Student: The target is a barstar family protein from Burkholderia, possibly just one domain of it: MTKVFVDTTKIADWPSFHRVFSQIFGFPAFYGNNMAALVDCLSYLDEPEAAMTSLHVKPGETLAIQLGAVVSFRRRCPELFVTCPQQTGPVRT

The starting antibody Fv is: VH: QVQLVQSGAEVKKPGSSVKVSCKASGGTISRSVIIWVRQAPGQGLEWMGRIHPIFDFANYAQKFQGRVTITADKSTTTAYMELSSLRSEDTAVYYCARSRRGLNPRIPGDWGQGTLVTVSS VL: DIQMTQSPSTLSASVGDRVTITCRASQSIDDLLAWYQQKPGKAPKLLIYKASTLQSGVPSRFSGSGSGTEFTLTISSLQPDDFATYYCQQYYSTSITFGQGTKLEIK

Here is the predicted structure of the unmutated complex.
């Protein structure tokens, strides 16, 4: 399982949330800074030809998103914490 | 390989709801983005919303926010679109479509056959 | 929402003609535009994506061009099978939108 570390000390609001995720995954310039755009990109990590990210995984591979400083992040930004994805799952057949 | 088969035509009264199904035959919908588009008689295509079944995440066109609910059941390989508080202007053919692998998730690539919903007094 | 405006609304042409359909976006959408063909009683069919990339199985007489706000679909030599309604669609935004359509009729 591929793992990605997110430094949550750089996240304080929705704009910084989207900026951090965009930087880590290499989202395209047209990234719309909203949850629908995030889900579009994260669901296509195994589709490099779609050019939705620069970080990729193998077809069907699960990605774990590890949050750094999670106790502090949850306390500072409870809404962001609850919404933050911690895994992209493979398609179950 | 994968075909999208939609439920049959329906006749509805104003104020009621309709739920249209879209079943993926010969495959799964878990890796697909399912997109719903409608077309009123003699009119153009109108996007309603779409769902990412992996994330159980749907987003909707502003026009339909509050009246449309899009869901997916991965175990039955079926997506659903429910439109409430129907009016006569909701008379249309309702299409489901999926984004293909290798295409952008916002492109309806494979289309179902369409479902005619008629709303009449 | 990003408005997509097609012109003309209706186009009459003869077999063998070269036809051009225009799609204009209310803001730049880069090259994130698709074209669809729809025949009466049928679902739309994807022809072109990324403004100019031909979908597999689409005849080479179809071509697309443009970026930013102005896009064109061209059919180099019209065939009987090409009489249909054509739609453009932007996918720059997560709120996707279609043009109003261009009906291509036999003259």
């Amino acid at each position: 399982m591929t793992k990605v570390f997110v430094d949550t000390t750089k996240i304080a609001d929705w704009p910084s949330f989207h900026r951090v995720f965009s930087q880590i995954f290499g989202f395209p310039a047209f990234y719309g800074n909203n949850m629908a755009a995030l889900v579009d990109c994260l669901s296509y990590l195994d589709e490099p030809e779609a050019a939705m990210t620069s970080l990729h995984v193998k077809p069907g591979e699960t990605l774990a998103i590890q949050l750094g400083a999670v106790v502090s992040f949850r306390r500072r930004c409870p809404e962001l914490f609850v919404t933050c994805p911690q895994q992209t799952g493979p398609v179950r057949t | 390989q994968v075909q999208l088969v939609q439920s049959g035509a329906e006749v509805k009264k104003p104020g009621s709801s309709v739920k249209v199904s879209c079943k993926a035959s010969g495959g799964t919908i878990s890796r697909s983005v399912i997109i719903w588009v409608r077309q009123a008689p003699g009119q153009g295509l109108e996007w309603m919303g779409r769902i990412h079944p992996i994330f159980d995440f749907a987003n909707y066109a502003q026009k339909f926010q509050g009246r449309v609910t899009i869901t997916a059941d991965k175990s039955t390989t079926t997506a659903y679109m429910e439109l409430s508080s129907l009016r006569s202007e909701d008379t249309a053919v309702y299409y489901c479509a999926r984004s293909r692998r290798g295409l952008n998730p916002r492109i309806p690539g494979d289309w179902g056959q369409g479902t005619l919903v008629t709303v009449s007094s | 929402d990003i408005q997509m405006t097609q012109s003309p609304s209706t186009l009459s042409a003869s077999v063998g003609d070269r036809v051009t359909i225009t799609c204009r976006a209310s803001q730049s959408i880069d090259d994130l535009l698709a074209w669809y063909q729809q025949k009466p009683g049928k679902a739309p069919k994807l022809l072109i994506y990324k403004a100019s990339t031909l979908q597999s199985g689409v005849p080479s007489r179809f071509s697309g061009s443009g970026s930013g706000t102005e896009f064109t679909l061209t059919i180099s030599s019209l065939q009987p099978d090409d009489f249909a309604t054509y739609y453009c669609q932007q996918y720059y935004s997560t709120s996707i939108t279609f043009g109003q359509g261009t009906k291509l009729e036999i003259k």

Tutor: All the structures here are generated by a model, and the effects on binding are predicted from them, not measured.

Student: I'll number each chain sequentially, marking the antibody's heavy and light chains HC and LC and leaving target residues unprefixed. What does HC F55→Y do?

Tutor: The design is much less likely to bind, by the model. HC F55, in CDR-H2, rests against V39, L42, S43 and T88. Tyrosine adds only a hydroxyl, yet the variant cannot be placed reliably, so there are no new contacts to explain the drop. Phenylalanine stays.

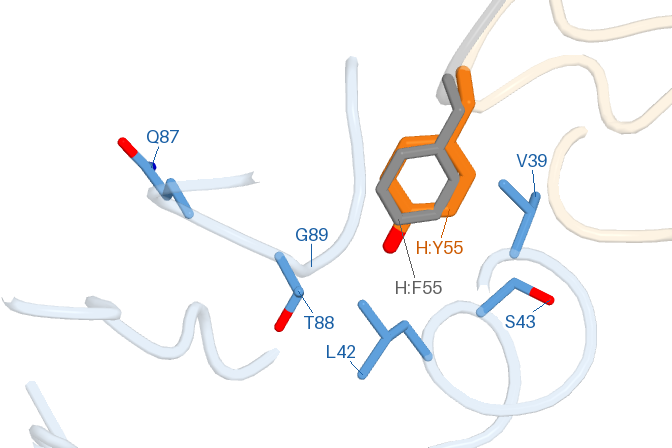
HC F55→Y near V39, L42, S43 and T88, with the old side chain gray, the new one orange and target residues blue. Dashes in these pictures mark polar contacts in a single prediction; the text counts only contacts that most of the models share.

Student: What about HC R101→K together with LC L32→I?

Tutor: The pair is predicted to destabilize the complex. HC R101, in CDR-H3, lies against E47 and forms a salt bridge with it, whereas lysine only grazes it. In CDR-L1, isoleucine meets the target's F30 as leucine does. The lost bridge is the likelier cause, though the mutations aren't separated. Neither is kept.

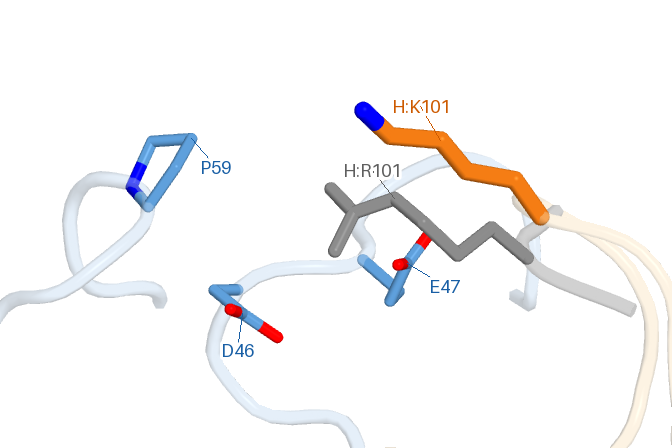
HC R101→K beside the target's D46, E47 and P59.

Student: And LC L32→F on its own?

Tutor: By the model, that is less likely to bind. Two aromatic rings can pair well, but phenylalanine simply sits against the target's F30, where leucine already does. The contacts don't explain the loss, and leucine remains.

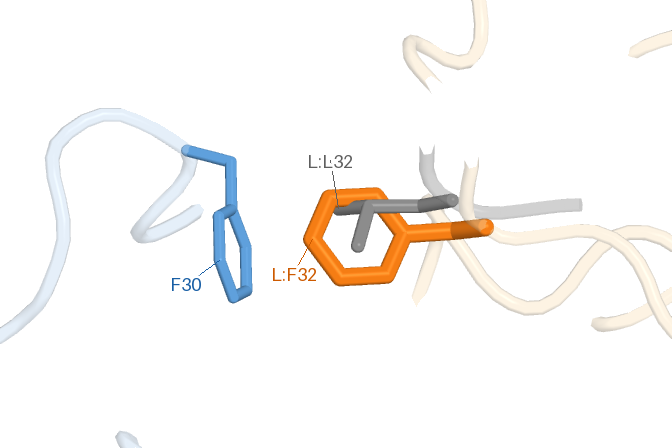
LC L32→F next to the target's F30.

Student: How does HC R31→Q fare?

Tutor: It is predicted to destabilize the complex. HC R31, in CDR-H1, makes a salt bridge with D46. Glutamine is shorter and neutral, and holds no lasting contact with the target. This acidic loop seems to favor a positive partner, so arginine is retained.

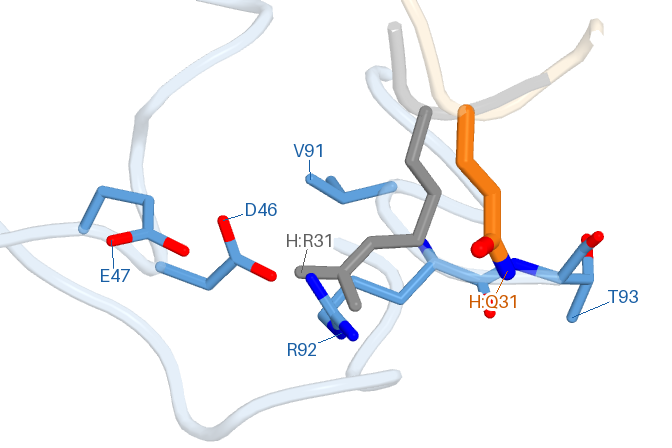
HC R31→Q with the target's D46, E47 and V91 to T93.

Student: What happens with HC G102→T?

Tutor: The model makes it more likely to bind, and it becomes the best design so far. In CDR-H3, the glycine's backbone hydrogen-bonds to E47, while threonine merely brushes that residue. Next door, HC R101 gives up its E47 salt bridge, but gains a hydrogen bond to the S43 backbone and settles against Y44. Threonine is less flexible than glycine, so it may help by reshaping the loop.

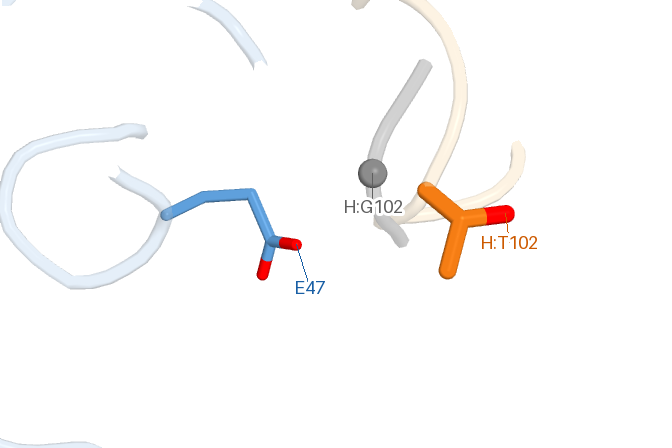
HC G102→T beside the target's E47.

Student: Building on that, what of HC S99→A with LC D30→F?

Tutor: Predicted binding is about unchanged, so neither is carried forward. HC S99, in CDR-H3, by now only skims Y44, and alanine does likewise. In CDR-L1, the new phenylalanine leans on the target's F30, which the aspartate hardly reaches. That extra packing brings no net gain in this pair.

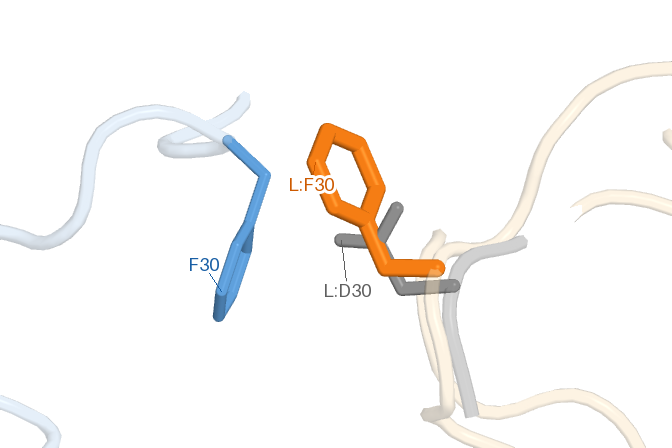
LC D30→F next to the target's F30.

Student: What does the model say about LC T94→N?

Tutor: The complex is predicted to be strongly destabilized. LC T94, in CDR-L3, nestles against A36 and A37. Asparagine keeps that packing and adds hydrogen bonds to N34, D40 and the A37 backbone, so the contacts alone don't account for the result. Burying an amide may cost more than those bonds repay. Threonine stays.

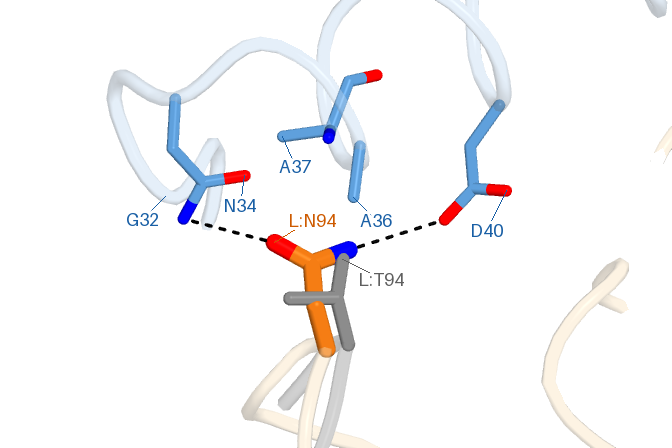
LC T94→N among the target's N34, A36, A37 and D40.

Student: Suppose we combine HC R101→T and HC R106→K?

Tutor: That design is far less likely to bind, by the model, and is dropped. HC R101 currently engages the S43 backbone, Y44 and, through a salt bridge, D46. HC R106, also in CDR-H3, pairs with D40. The variant has no trustworthy bound arrangement. Disturbing both charge pairings could explain that, but I can't divide the blame.

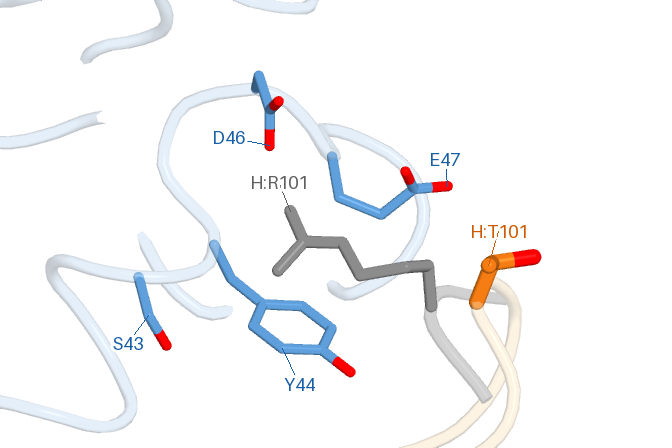
HC R101→T laid onto the earlier design's pose, with the target's S43, Y44, D46 and E47.

Student: And HC R101→V alone?

Tutor: It is predicted to destabilize the complex. Valine makes only glancing contact with Y44 and E47, losing the arginine's S43 hydrogen bond and D46 salt bridge. HC R106 now packs against D40, evidently without making up the difference. Taken with the lysine and threonine variants, this suggests the position needs arginine's reach and broad charged tip, and we keep it.

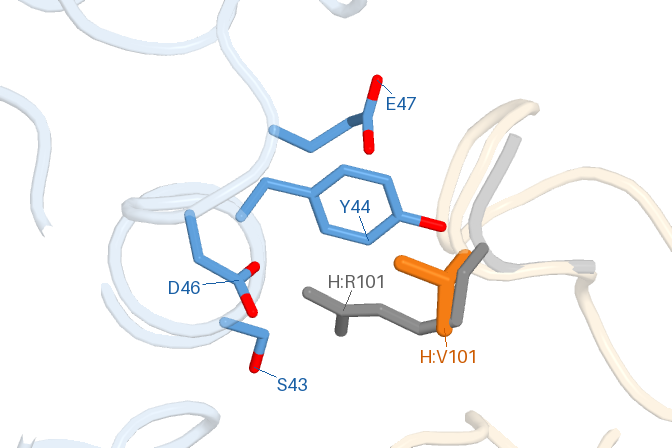
HC R101→V near the target's S43, Y44, D46 and E47.

Student: What comes of HC S30→R?

Tutor: The likelihood of binding hardly moves in the model. This CDR-H1 serine has no consistent contact with the target, and arginine just reaches P90, V91 and R92. None of those is acidic, so the added charge finds no partner. Serine remains.

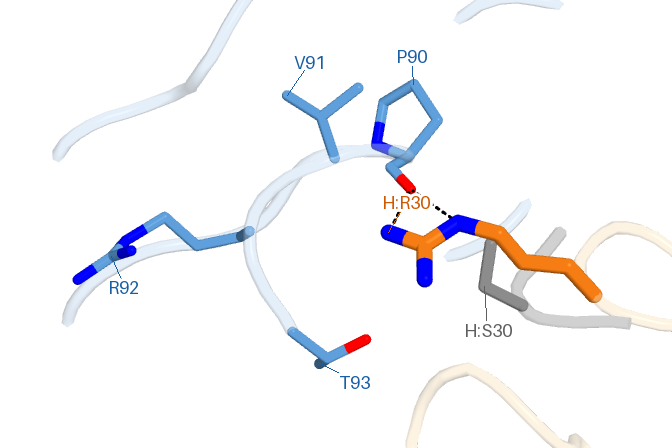
HC S30→R near the target's P90, V91, R92 and T93.

Student: How about HC T102→Q plus LC L32→W?

Tutor: Together they are less likely to bind, by the model, and both are set aside. Glutamine touches E47 as lightly as threonine does. Tryptophan keeps the contact with the target's F30 and extends to M52. The earlier phenylalanine result hints that large rings suit LC 32 poorly, but either mutation could be responsible here.

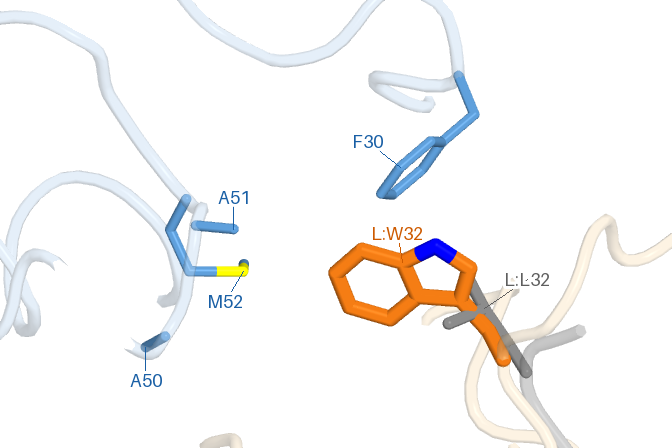
LC L32→W with the target's F30, A50, A51 and M52.

Student: What does HC R50→G do?

Tutor: A large destabilization is predicted, so arginine stays. HC R50, in CDR-H2, forms a salt bridge with the helical residue D40. With glycine, the model finds no convincing way to dock the antibody. Removing the side chain takes away that charge pairing and may also loosen the base of the loop.

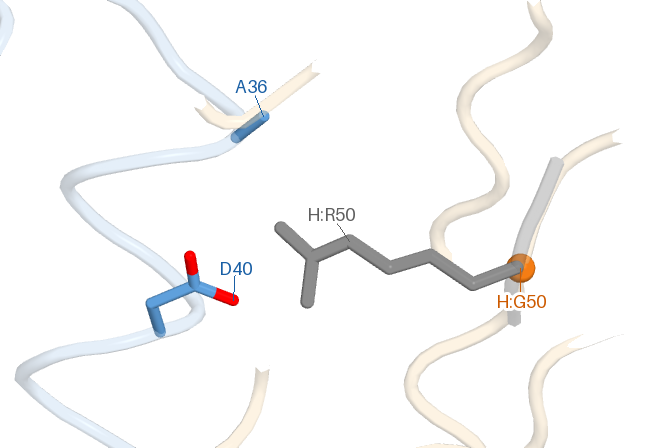
HC R50→G near the target's A36 and D40.

Student: And HC S99→N?

Tutor: This mutation is predicted to stabilize the complex, and we carry it forward with HC T102. Where serine scarcely reaches Y44, the longer asparagine hydrogen-bonds to it. HC R101 also gains a backbone hydrogen bond to Y44, and both HC R31 and HC R101 form salt bridges with E47. Securing Y44 plausibly lines up the arginines with the acidic loop.

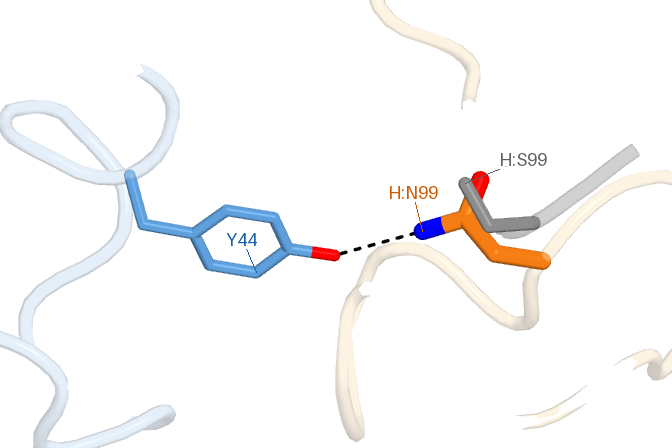
HC S99→N beside the target's Y44.

Student: What does HC F55→Y do in this background?

Tutor: This step leaves predicted stability much the same. Both rings lie against V39 and S43, and the hydroxyl adds a hydrogen bond to the G89 backbone. The same mutation is heavily penalized in the starting design, so its effect may depend on the CDR-H3 changes, or the earlier, uncertain prediction may overstate the harm. Tyrosine helps in neither setting and isn't adopted.

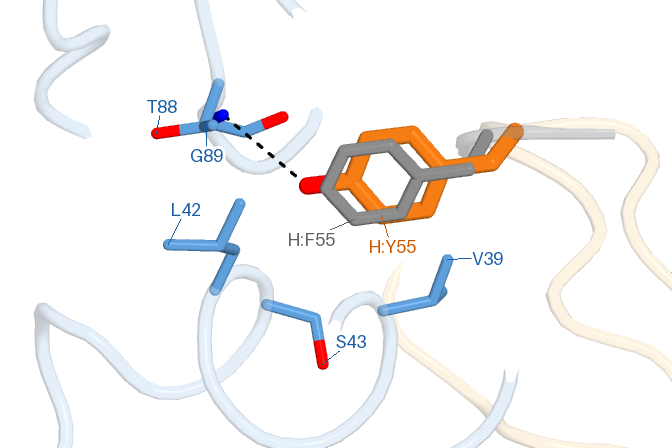
HC F55→Y among the target's V39, L42, S43, T88 and G89.

Student: What about HC R50→A?

Tutor: By the model, the variant is less likely to bind. Alanine loses the D40 salt bridge and makes no stable contact in its place. HC F55 picks up L42, and the backbone of HC N104 hydrogen-bonds to Y44, but apparently these don't compensate. As with glycine, the missing charge is the likely problem, so arginine is retained.

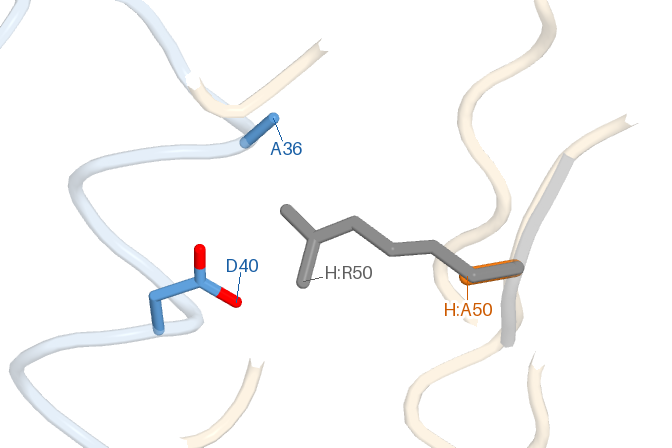
HC R50→A near the target's A36 and D40.

Student: How does HC F57→E turn out?

Tutor: It is predicted to destabilize the complex severely and is discarded. This CDR-H2 ring covers M35, A36 and V39, a nonpolar stretch of helix, while glutamate keeps only V39. HC F55 gains L42, but HC R31 and HC R101 both lose their bridges to E47. A negative charge probably suits this greasy patch badly, and the disturbance seems to spread across the interface.

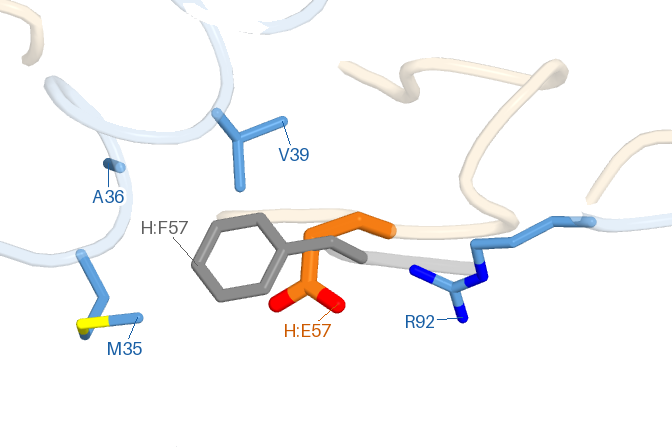
HC F57→E with the target's M35, A36, V39 and R92.

Student: And HC I34→V?

Tutor: The model sees essentially no difference in binding. Neither residue at this CDR-H1 position makes regular contact with the target, so trimming one carbon has little to act on. Isoleucine stays.

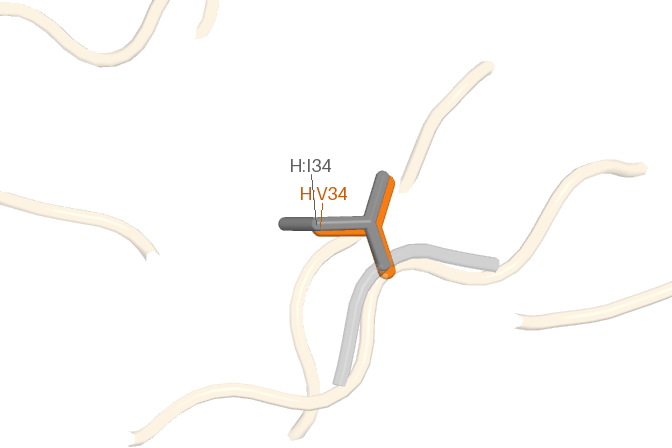
HC I34→V, with no target residue close enough to be drawn.

Student: What about HC R100→V with LC D30→S?

Tutor: The pair is more likely to bind, by the model, and both mutations are kept. In CDR-H3, arginine and valine alike only brush Y44. LC D30 has a faint contact with the target's F30, which serine lacks. These contacts don't explain the gain. Shedding charges that have no partner on the target might help, but neither mutation can be credited alone.

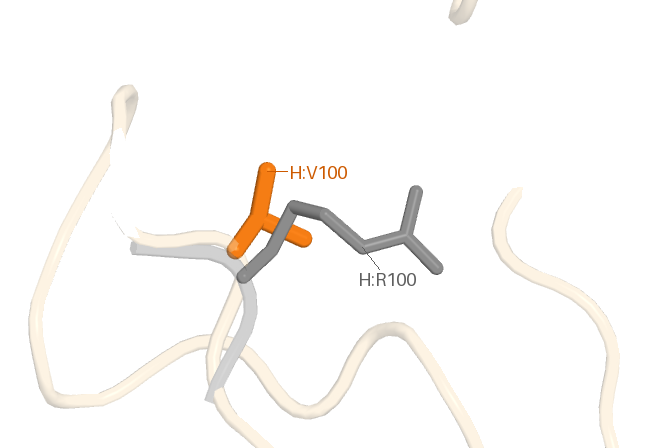
HC R100→V, with no target residue near enough to be shown.

Student: Which design comes out best overall?

Tutor: The one carrying HC S99→N, HC R100→V, HC G102→T and LC D30→S. It is far more likely to bind than the starting antibody, by the model, and its interface is predicted with confidence. Its sequence is: VH: QVQLVQSGAEVKKPGSSVKVSCKASGGTISRSVIIWVRQAPGQGLEWMGRIHPIFDFANYAQKFQGRVTITADKSTTTAYMELSSLRSEDTAVYYCARNVRTLNPRIPGDWGQGTLVTVSS VL: DIQMTQSPSTLSASVGDRVTITCRASQSISDLLAWYQQKPGKAPKLLIYKASTLQSGVPSRFSGSGSGTEFTLTISSLQPDDFATYYCQQYYSTSITFGQGTKLEIK

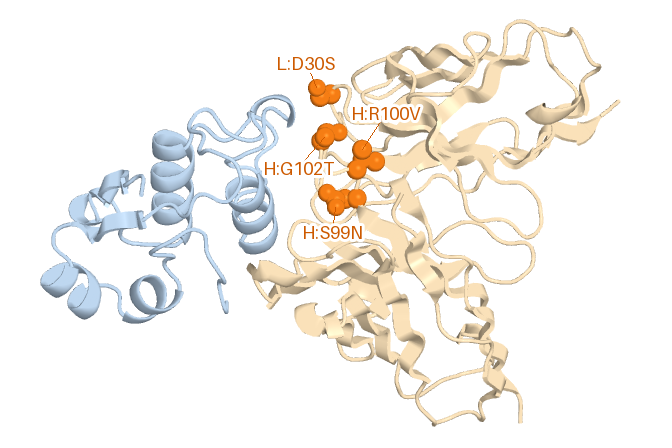
The whole final complex, with the target pale blue, the antibody pale orange and side chains that differ from the start as orange spheres.

Student: So what does this target want from a binder?

Tutor: The predictions favor arginines facing its acidic residues: HC R50 and HC R106 at D40, and HC R31 and HC R101 at D46 and E47. The case for HC R106 is less direct, since it is never changed alone. Around Y44, they favor a hydrogen-bonding asparagine at HC 99, with threonine over glycine at HC 102, perhaps to shape the loop.

The helix from M35 to S43 calls for nonpolar cover from HC F57 and HC F55, with a compact threonine at LC 94 against A36 and A37. Leucine at LC 32 does best against the target's F30. HC H52, on V39 and D40, and HC P105, on D40, Y44 and M52, also form part of the modelled interface, though no step tests them.

The predictions argue against shortening or neutralizing the salt-bridging arginines, putting an acid on the nonpolar helix face, or enlarging LC 32. They also caution against adding hydrogen bonds for their own sake, as at LC 94, where more contacts come with much weaker predicted binding.